The target was a bacterial thioesterase domain-containing protein.

Target sequence: MVELQAVVDDMRFGYCQMRLPANERFVRPGGTVSGPTMFALADASLWGAVLSAIGPVELAVTTNLNLNFLRKPELARDLVAETRLIKLGKRLAYGESFLYSDGLDEPVAHATGTYSIPPAETSAAK

Starting minibinder sequence: GPTGAELAEYRRLRREFASRRATYREVYPRMRAASKRDGRLTNPELIELAQSKLDEMEAFAAVMRAEREFFGL

Folding the sequences together gives this model.
């Protein structure tokens, strides 16, 4: 787990917008935001989109996450993940996230992810 | 072992984690009750729930990192 200090901007059913505020500590030498940082933001935002649909009942877990880096993020701008579920089943959620330098039209990255949803009521074993 | 400064930072991180955990432990049951009563959470309730959990998880990660770095765990 990466220490992002991410902010949840907006949530609604099957949607999450999450923000990583611009911060010098995320900047690699040479002026880029690291791949692991972008990966972590995408994963957190996809988790948020799943939470928006299933509520405060179970912990969804990532089973697959793919990230394509498309262009360099702008260091002075927040990094914003806009995330939507594509499919929500009983045991499986699938979504995508587009990452942007805030205020710019072209995404810096695109992610897809699959999350398993635990079956209802297996918690008695605690 | 850890320096005095490392111990002070570790204690600070643990206090932060305890604070975030307390917040989440208040938020979660309230949201569970709201979800059962209303059938779903409002958008602001979703945001509060997600944010409180993220804050707790990040504070926990900071403690775990400090344990590895300061104590060799």

Every structure described here, and every gain, loss or lack of change, was computed rather than measured.

## Leu46 to Tyr

Changing Leu46 to Tyr, in the binder's second helix, was predicted to be very harmful. The leucine had rested against the target's Met11 and Ser52, whereas the mutant could not be placed reliably on the target. The aromatic ring was probably too bulky for this space.

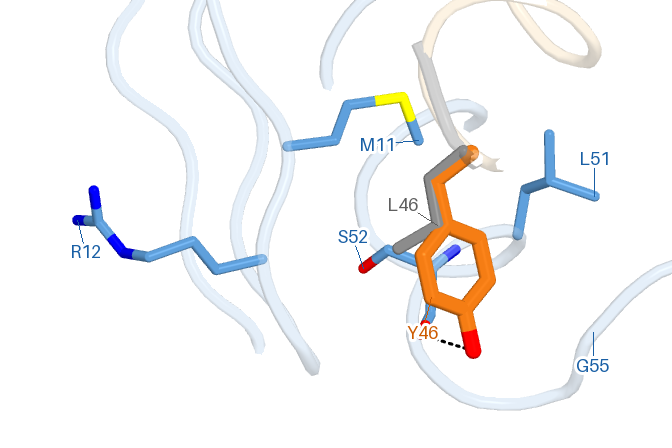
Leu46 to Tyr near the target's Met11, Leu51 and Ser52, with the old side chain gray, the new one orange and target residues blue. Each close-up shows one of several predicted models, with close polar atoms joined by dashes; the text counts only contacts that most of the models share.

## Ser35 to Arg

In the binder's first helix, Ser35 to Arg came out level with the baseline, still the starting design. Arginine kept serine's contact with the target's Pro56 and hydrogen-bonded to the backbone of target Ile54, without any evident benefit.

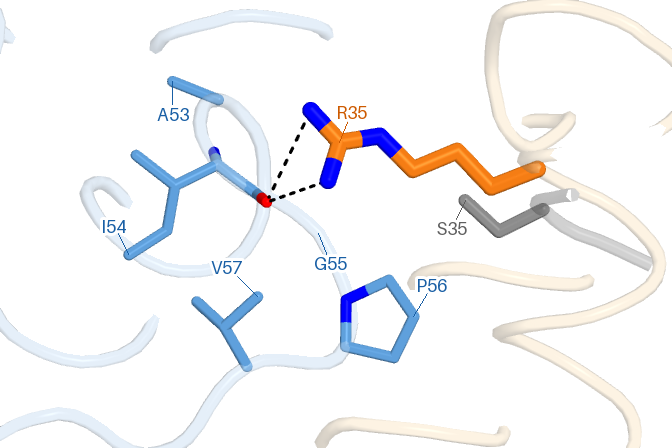
Ser35 to Arg beside the target's Ile54 and Pro56.

## Leu46 to Ile

The Leu46 to Ile mutant underperformed badly in silico. Both side chains touched the target's Met11 and Ser52, so the contacts did not explain the drop. Isoleucine branches closer to the backbone, which may have spoiled the fit or strained the helix.

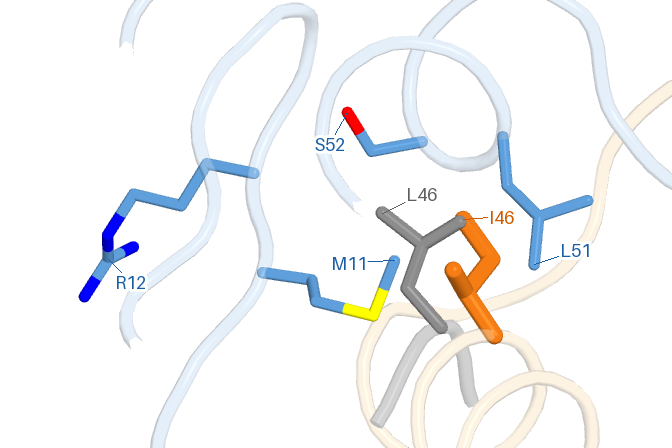
Leu46 to Ile with the target's Met11 and Ser52.

## Ile47 to Tyr

Ile47 to Tyr, in the second helix, was predicted to be harmless but no improvement. Like isoleucine, tyrosine lay against the target's Val8, Asp10 and Met11, and it added hydrogen bonds to Asp10 and the Met11 backbone. The binder shifted, bringing its Tyr28, Leu46 and Leu49 into new contacts.

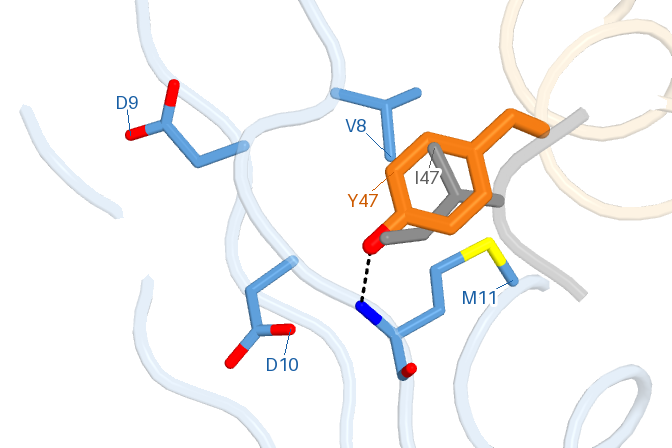
Ile47 to Tyr along the target's Val8, Asp10 and Met11.

## Ile47 to His

With Ile47 changed to His, the binder was predicted to bind much more weakly. Histidine touched the target's Val8 and hydrogen-bonded to its backbone, but lost Asp10 and Met11. The polar ring appeared to be a poor substitute for hydrophobic coverage of this strand.

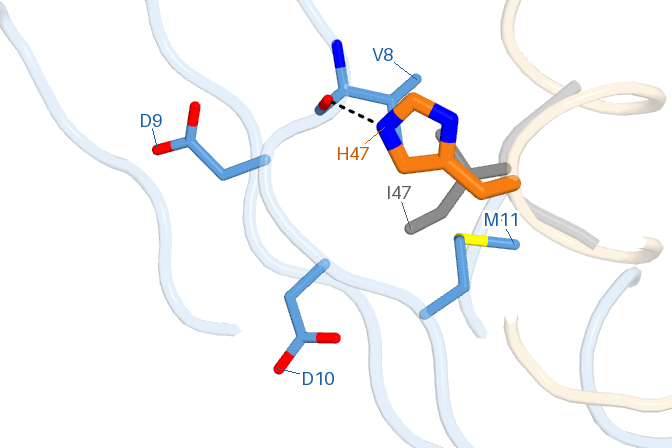
Ile47 to His next to target residues Val8 through Met11.

## Leu46 to Pro

Leu46 to Pro came out far behind in the prediction. Leucine's contacts with the target's Met11 and Ser52 gave way to an uncertain binding arrangement. Proline lacks a backbone amide hydrogen and may have distorted the helix while also removing leucine's reach.

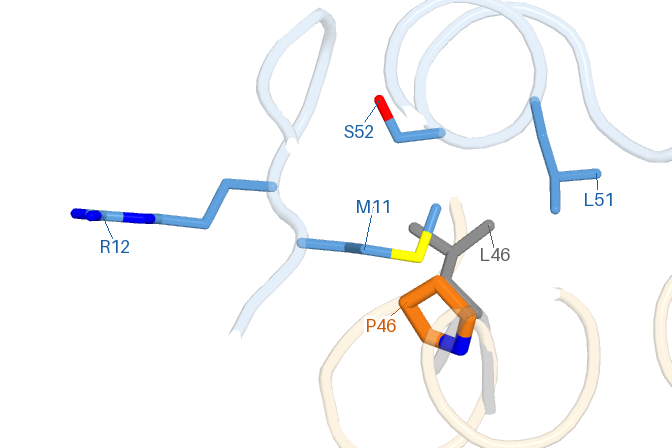
Leu46 to Pro facing the target's Met11 and Ser52.

## Arg32 to Ile

Replacing Arg32 of the first helix with Ile was expected neither to help nor to hurt. Arginine had only grazed the target's Pro56 and Val57, while isoleucine settled against Pro56. The binder's Tyr24 and Tyr28 also reached target Glu58, but these additions brought no net gain.

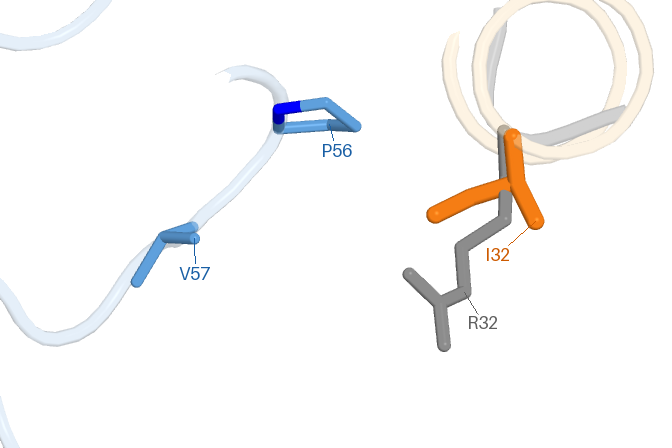
Arg32 to Ile near the target's Pro56 and Val57.

## Leu46 to Lys

The Leu46 to Lys mutant underperformed the baseline in silico. Lysine retained the contacts with the target's Met11 and Ser52 and added a hydrogen bond to the Ser52 backbone. That bond may not have repaid the cost of putting a charge in a largely nonpolar spot.

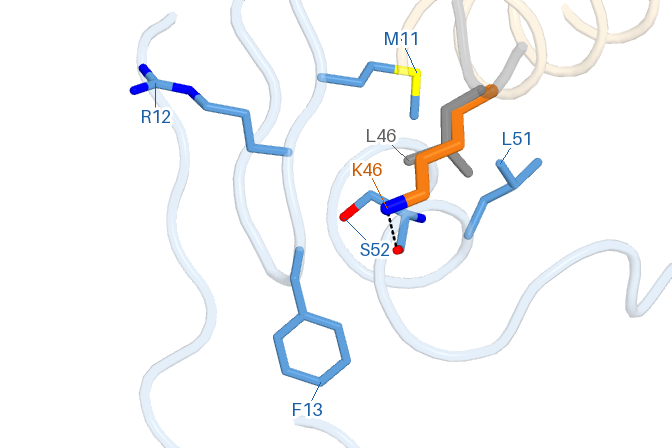
Leu46 to Lys among the target's Met11, Leu51 and Ser52.

## Gln51 to Val

Gln51 to Val, in the binder's second helix, was expected to hurt. Glutamine had hydrogen-bonded to the backbone of the target's Ala6 and Val8. Valine still touched Val8, but its side chain cannot form such bonds, which likely accounted for the loss.

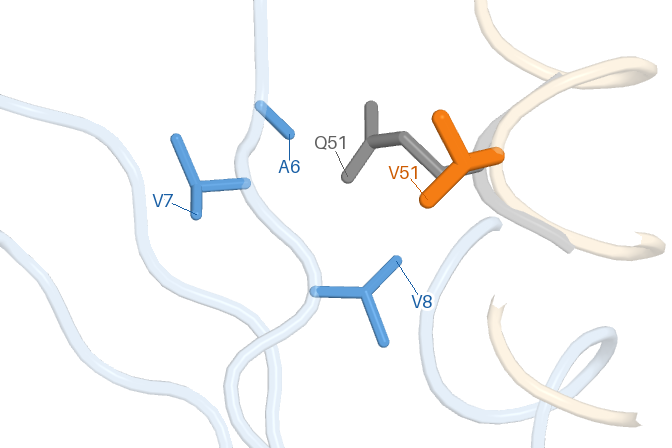
Gln51 to Val opposite the target's Ala6 and Val8.

## Leu54 to His

The prediction barely changed when Leu54, also in the second helix, became His. Histidine kept leucine's contact with the target's Met18, reached Leu4 and Ala6, and hydrogen-bonded to the Ala6 backbone. Binder Ala62 met target Glu3, while binder Glu58 lost its bond to the target's Gln5 backbone, so gains and losses may have cancelled.

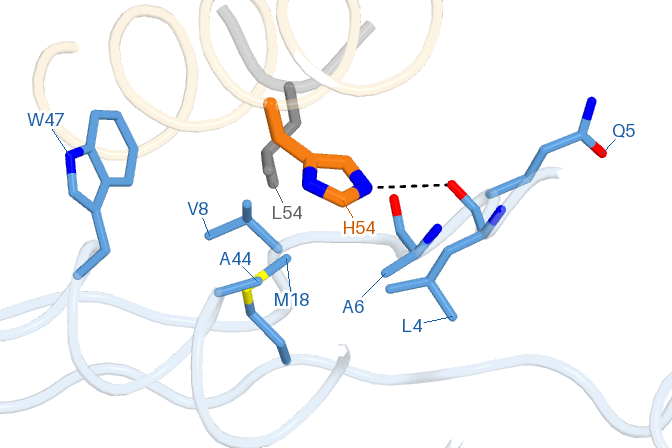
Leu54 to His with the target's Leu4, Ala6 and Met18.

## Gln51 to Lys

Mutating Gln51 to Lys was predicted to weaken binding severely. Lysine held no lasting contact with the target, giving up both the backbone bonds to Ala6 and Val8 and the packing against Val8. Glutamine's amide, which can both donate and accept hydrogen bonds, seemed better matched to this exposed backbone.

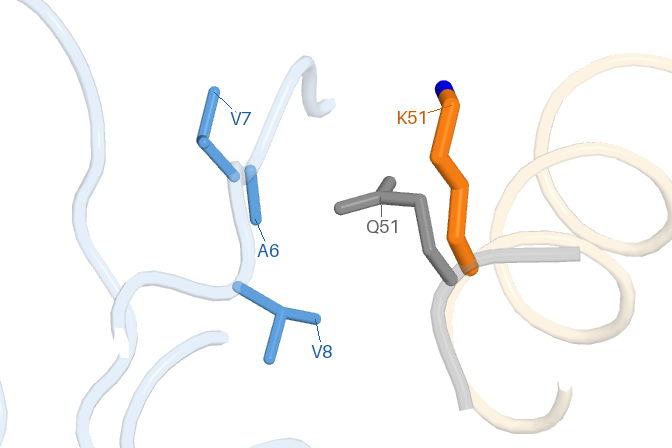
Gln51 to Lys near the target's Ala6, Val7 and Val8.

## Leu46 to Ser

Leu46 to Ser came out behind in the prediction. Serine still touched the target's Met11 but no longer reached Ser52, and a new contact between binder Tyr28 and target Glu58 did not make up the difference. The small polar side chain probably underfilled the site.

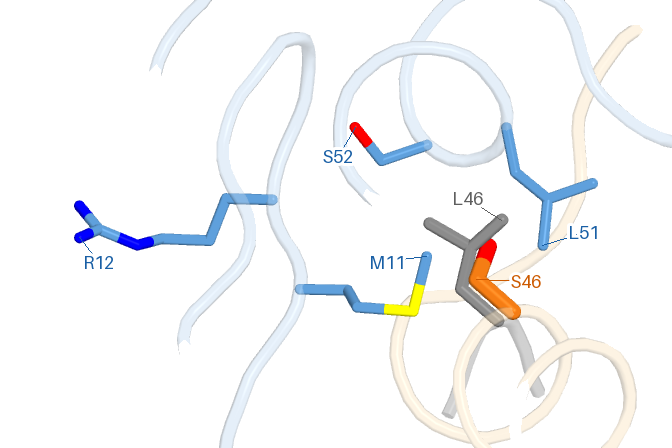
Leu46 to Ser beside the target's Met11 and Ser52.

## Ser35 to Gly

Ser35 to Gly was predicted to be harmless. Glycine gave up serine's contact with the target's Pro56 at no apparent cost. Since arginine had also been neutral, this side chain seemed to contribute little.

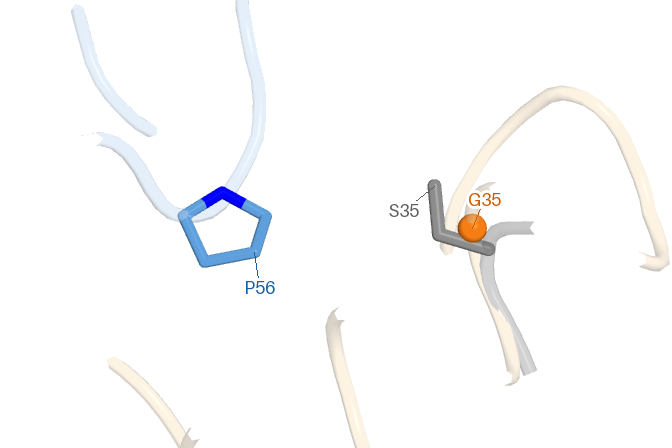
Ser35 to Gly next to the target's Pro56.

## Met57 to Glu

The Met57 to Glu mutant, altered in the second helix, outperformed the baseline in silico. Methionine had made no persistent target contact, and glutamate only brushed the target's Met1. Nearby, binder Phe60 gained contact with target Met1 and binder Ala61 with target Glu3, although binder Glu58 lost its bond to the target's Gln5 backbone. The benefit may have been indirect, through better seating of the target's N-terminal loop. This mutant became the baseline.

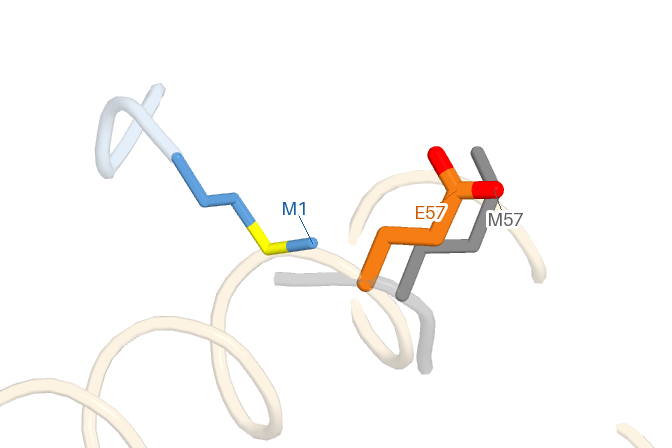
Met57 to Glu near the target's Met1.

## Lys53 to Tyr

Lys53 to Tyr, in the second helix, performed about as well in silico as the new baseline. Both residues leaned on the target's Trp47, suggesting that lysine's aliphatic stem and an aromatic ring covered the indole equally well.

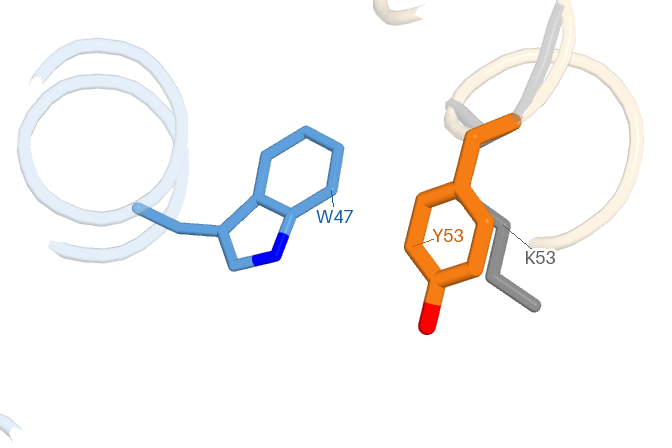
Lys53 to Tyr against the target's Trp47.

## Glu58 to Ala

Changing the binder's Glu58 to Ala was predicted to tighten binding. Glutamate had pressed against the target's Leu4 and Gln5 from the second helix, while alanine only skimmed these and Glu3. Binder Arg65 lost its packing against target Glu3 and approached the like-charged target Arg25, so the contacts did not explain the gain. Alanine may have stabilized the helix or removed an unfavorable charge near Glu3. The mutation joined Met57 to Glu in the baseline.

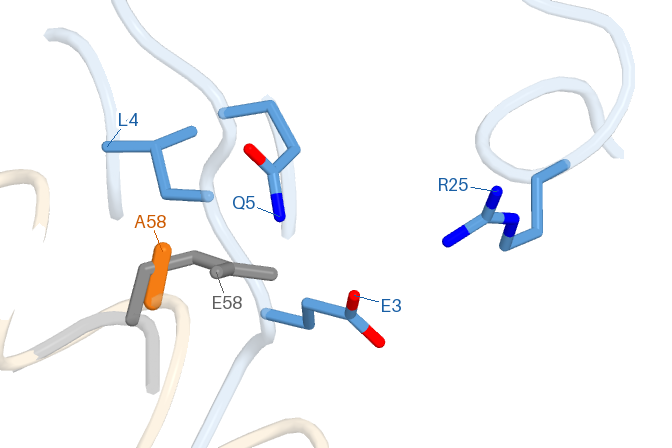
Glu58 to Ala with the target's Glu3, Leu4, Gln5 and Arg25.

## Ile47 to Phe

Ile47 to Phe fell far behind the baseline in the prediction. Phenylalanine kept the target's Val8, Asp10 and Met11 and added Asp9, and binder Leu54 reached target Ala6. However, binder Tyr28 lost its bond to the target's Pro56 backbone, and binder Asn43 and Gln51 lost packing against target Arg12 and Val8, respectively. The ring may have disturbed the interface without the compensating hydrogen bonds that tyrosine had made in the earlier baseline.

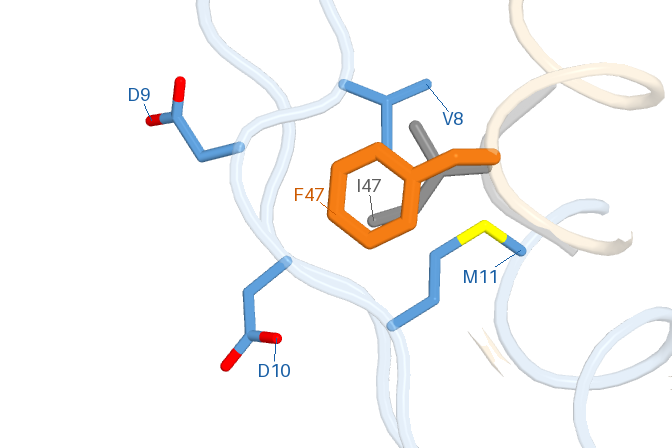
Ile47 to Phe over the target's Val8, Asp9, Asp10 and Met11.

## Phe60 to Val

Late in the second helix, Phe60 to Val had essentially no predicted effect. Valine touched the target's Met1 as phenylalanine had, so a large ring seemed unnecessary. Binder Arg65 no longer sat close to target Arg25, but this brought no gain, and the mutation was not kept.

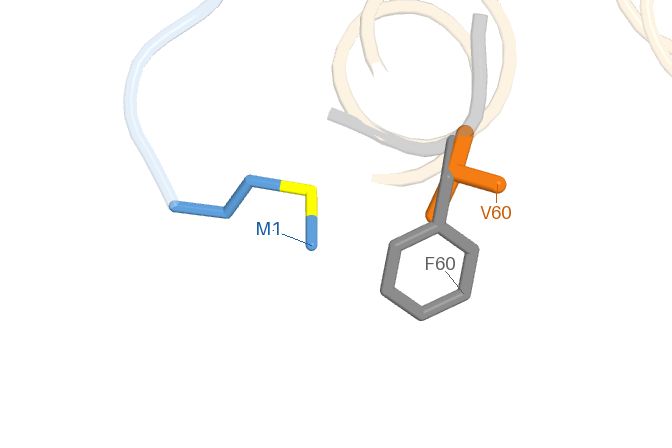
Phe60 to Val beside the target's Met1.

## Final design and the target's preferences

The best design carried Met57 to Glu and Glu58 to Ala. It far outperformed the starting design in silico, and its interface was modelled with confidence.

Final sequence: GPTGAELAEYRRLRREFASRRATYREVYPRMRAASKRDGRLTNPELIELAQSKLDEEAAFAAVMRAEREFFGL

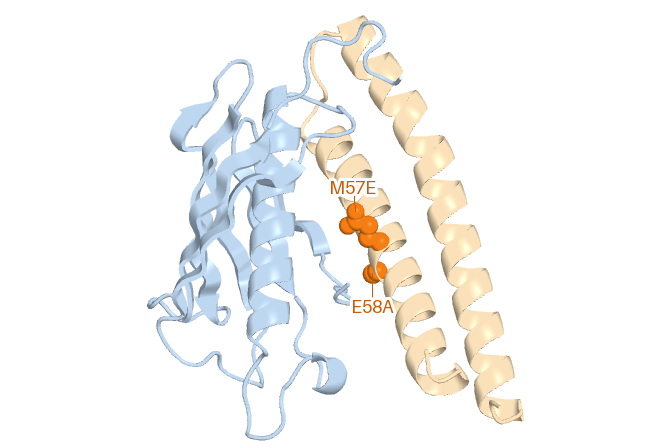
The whole final complex, with the target pale blue, the binder pale orange and the side chains at mutated positions 57 and 58 as orange spheres.

The predictions favored keeping the core of the binder's second helix intact. Binder position 46 needed leucine against the target's Met11, Leu51 and Ser52, and bulkier, smaller, beta-branched, charged or helix-breaking replacements all fared worse. Position 47 favored isoleucine over the target's Val8, Asp10 and Met11, tolerating tyrosine but not histidine or phenylalanine. Position 51 favored glutamine, bonded to the target backbone at Ala6 and Val8, over valine or lysine.

The surrounding positions were more permissive. Binder position 53 accepted lysine or tyrosine against target Trp47, and position 54 accepted leucine or histidine against target Met18. Around the target's Pro56, binder positions 32 and 35 tolerated substitution, while Tyr28, Leu41 and Leu49 made contacts that were never tested by mutation.

Near the target's N-terminal loop, the predictions favored glutamate at binder position 57 and alanine at 58, with either phenylalanine or valine at 60. In the final model, binder Phe60, Ala61 and Met64 covered target Met1, and binder Arg65 formed a salt bridge with target Glu3 despite lying near target Arg25. Overall, the predictions favored adjusting this edge and argued against trading the core's fit for extra hydrogen bonds or bulk.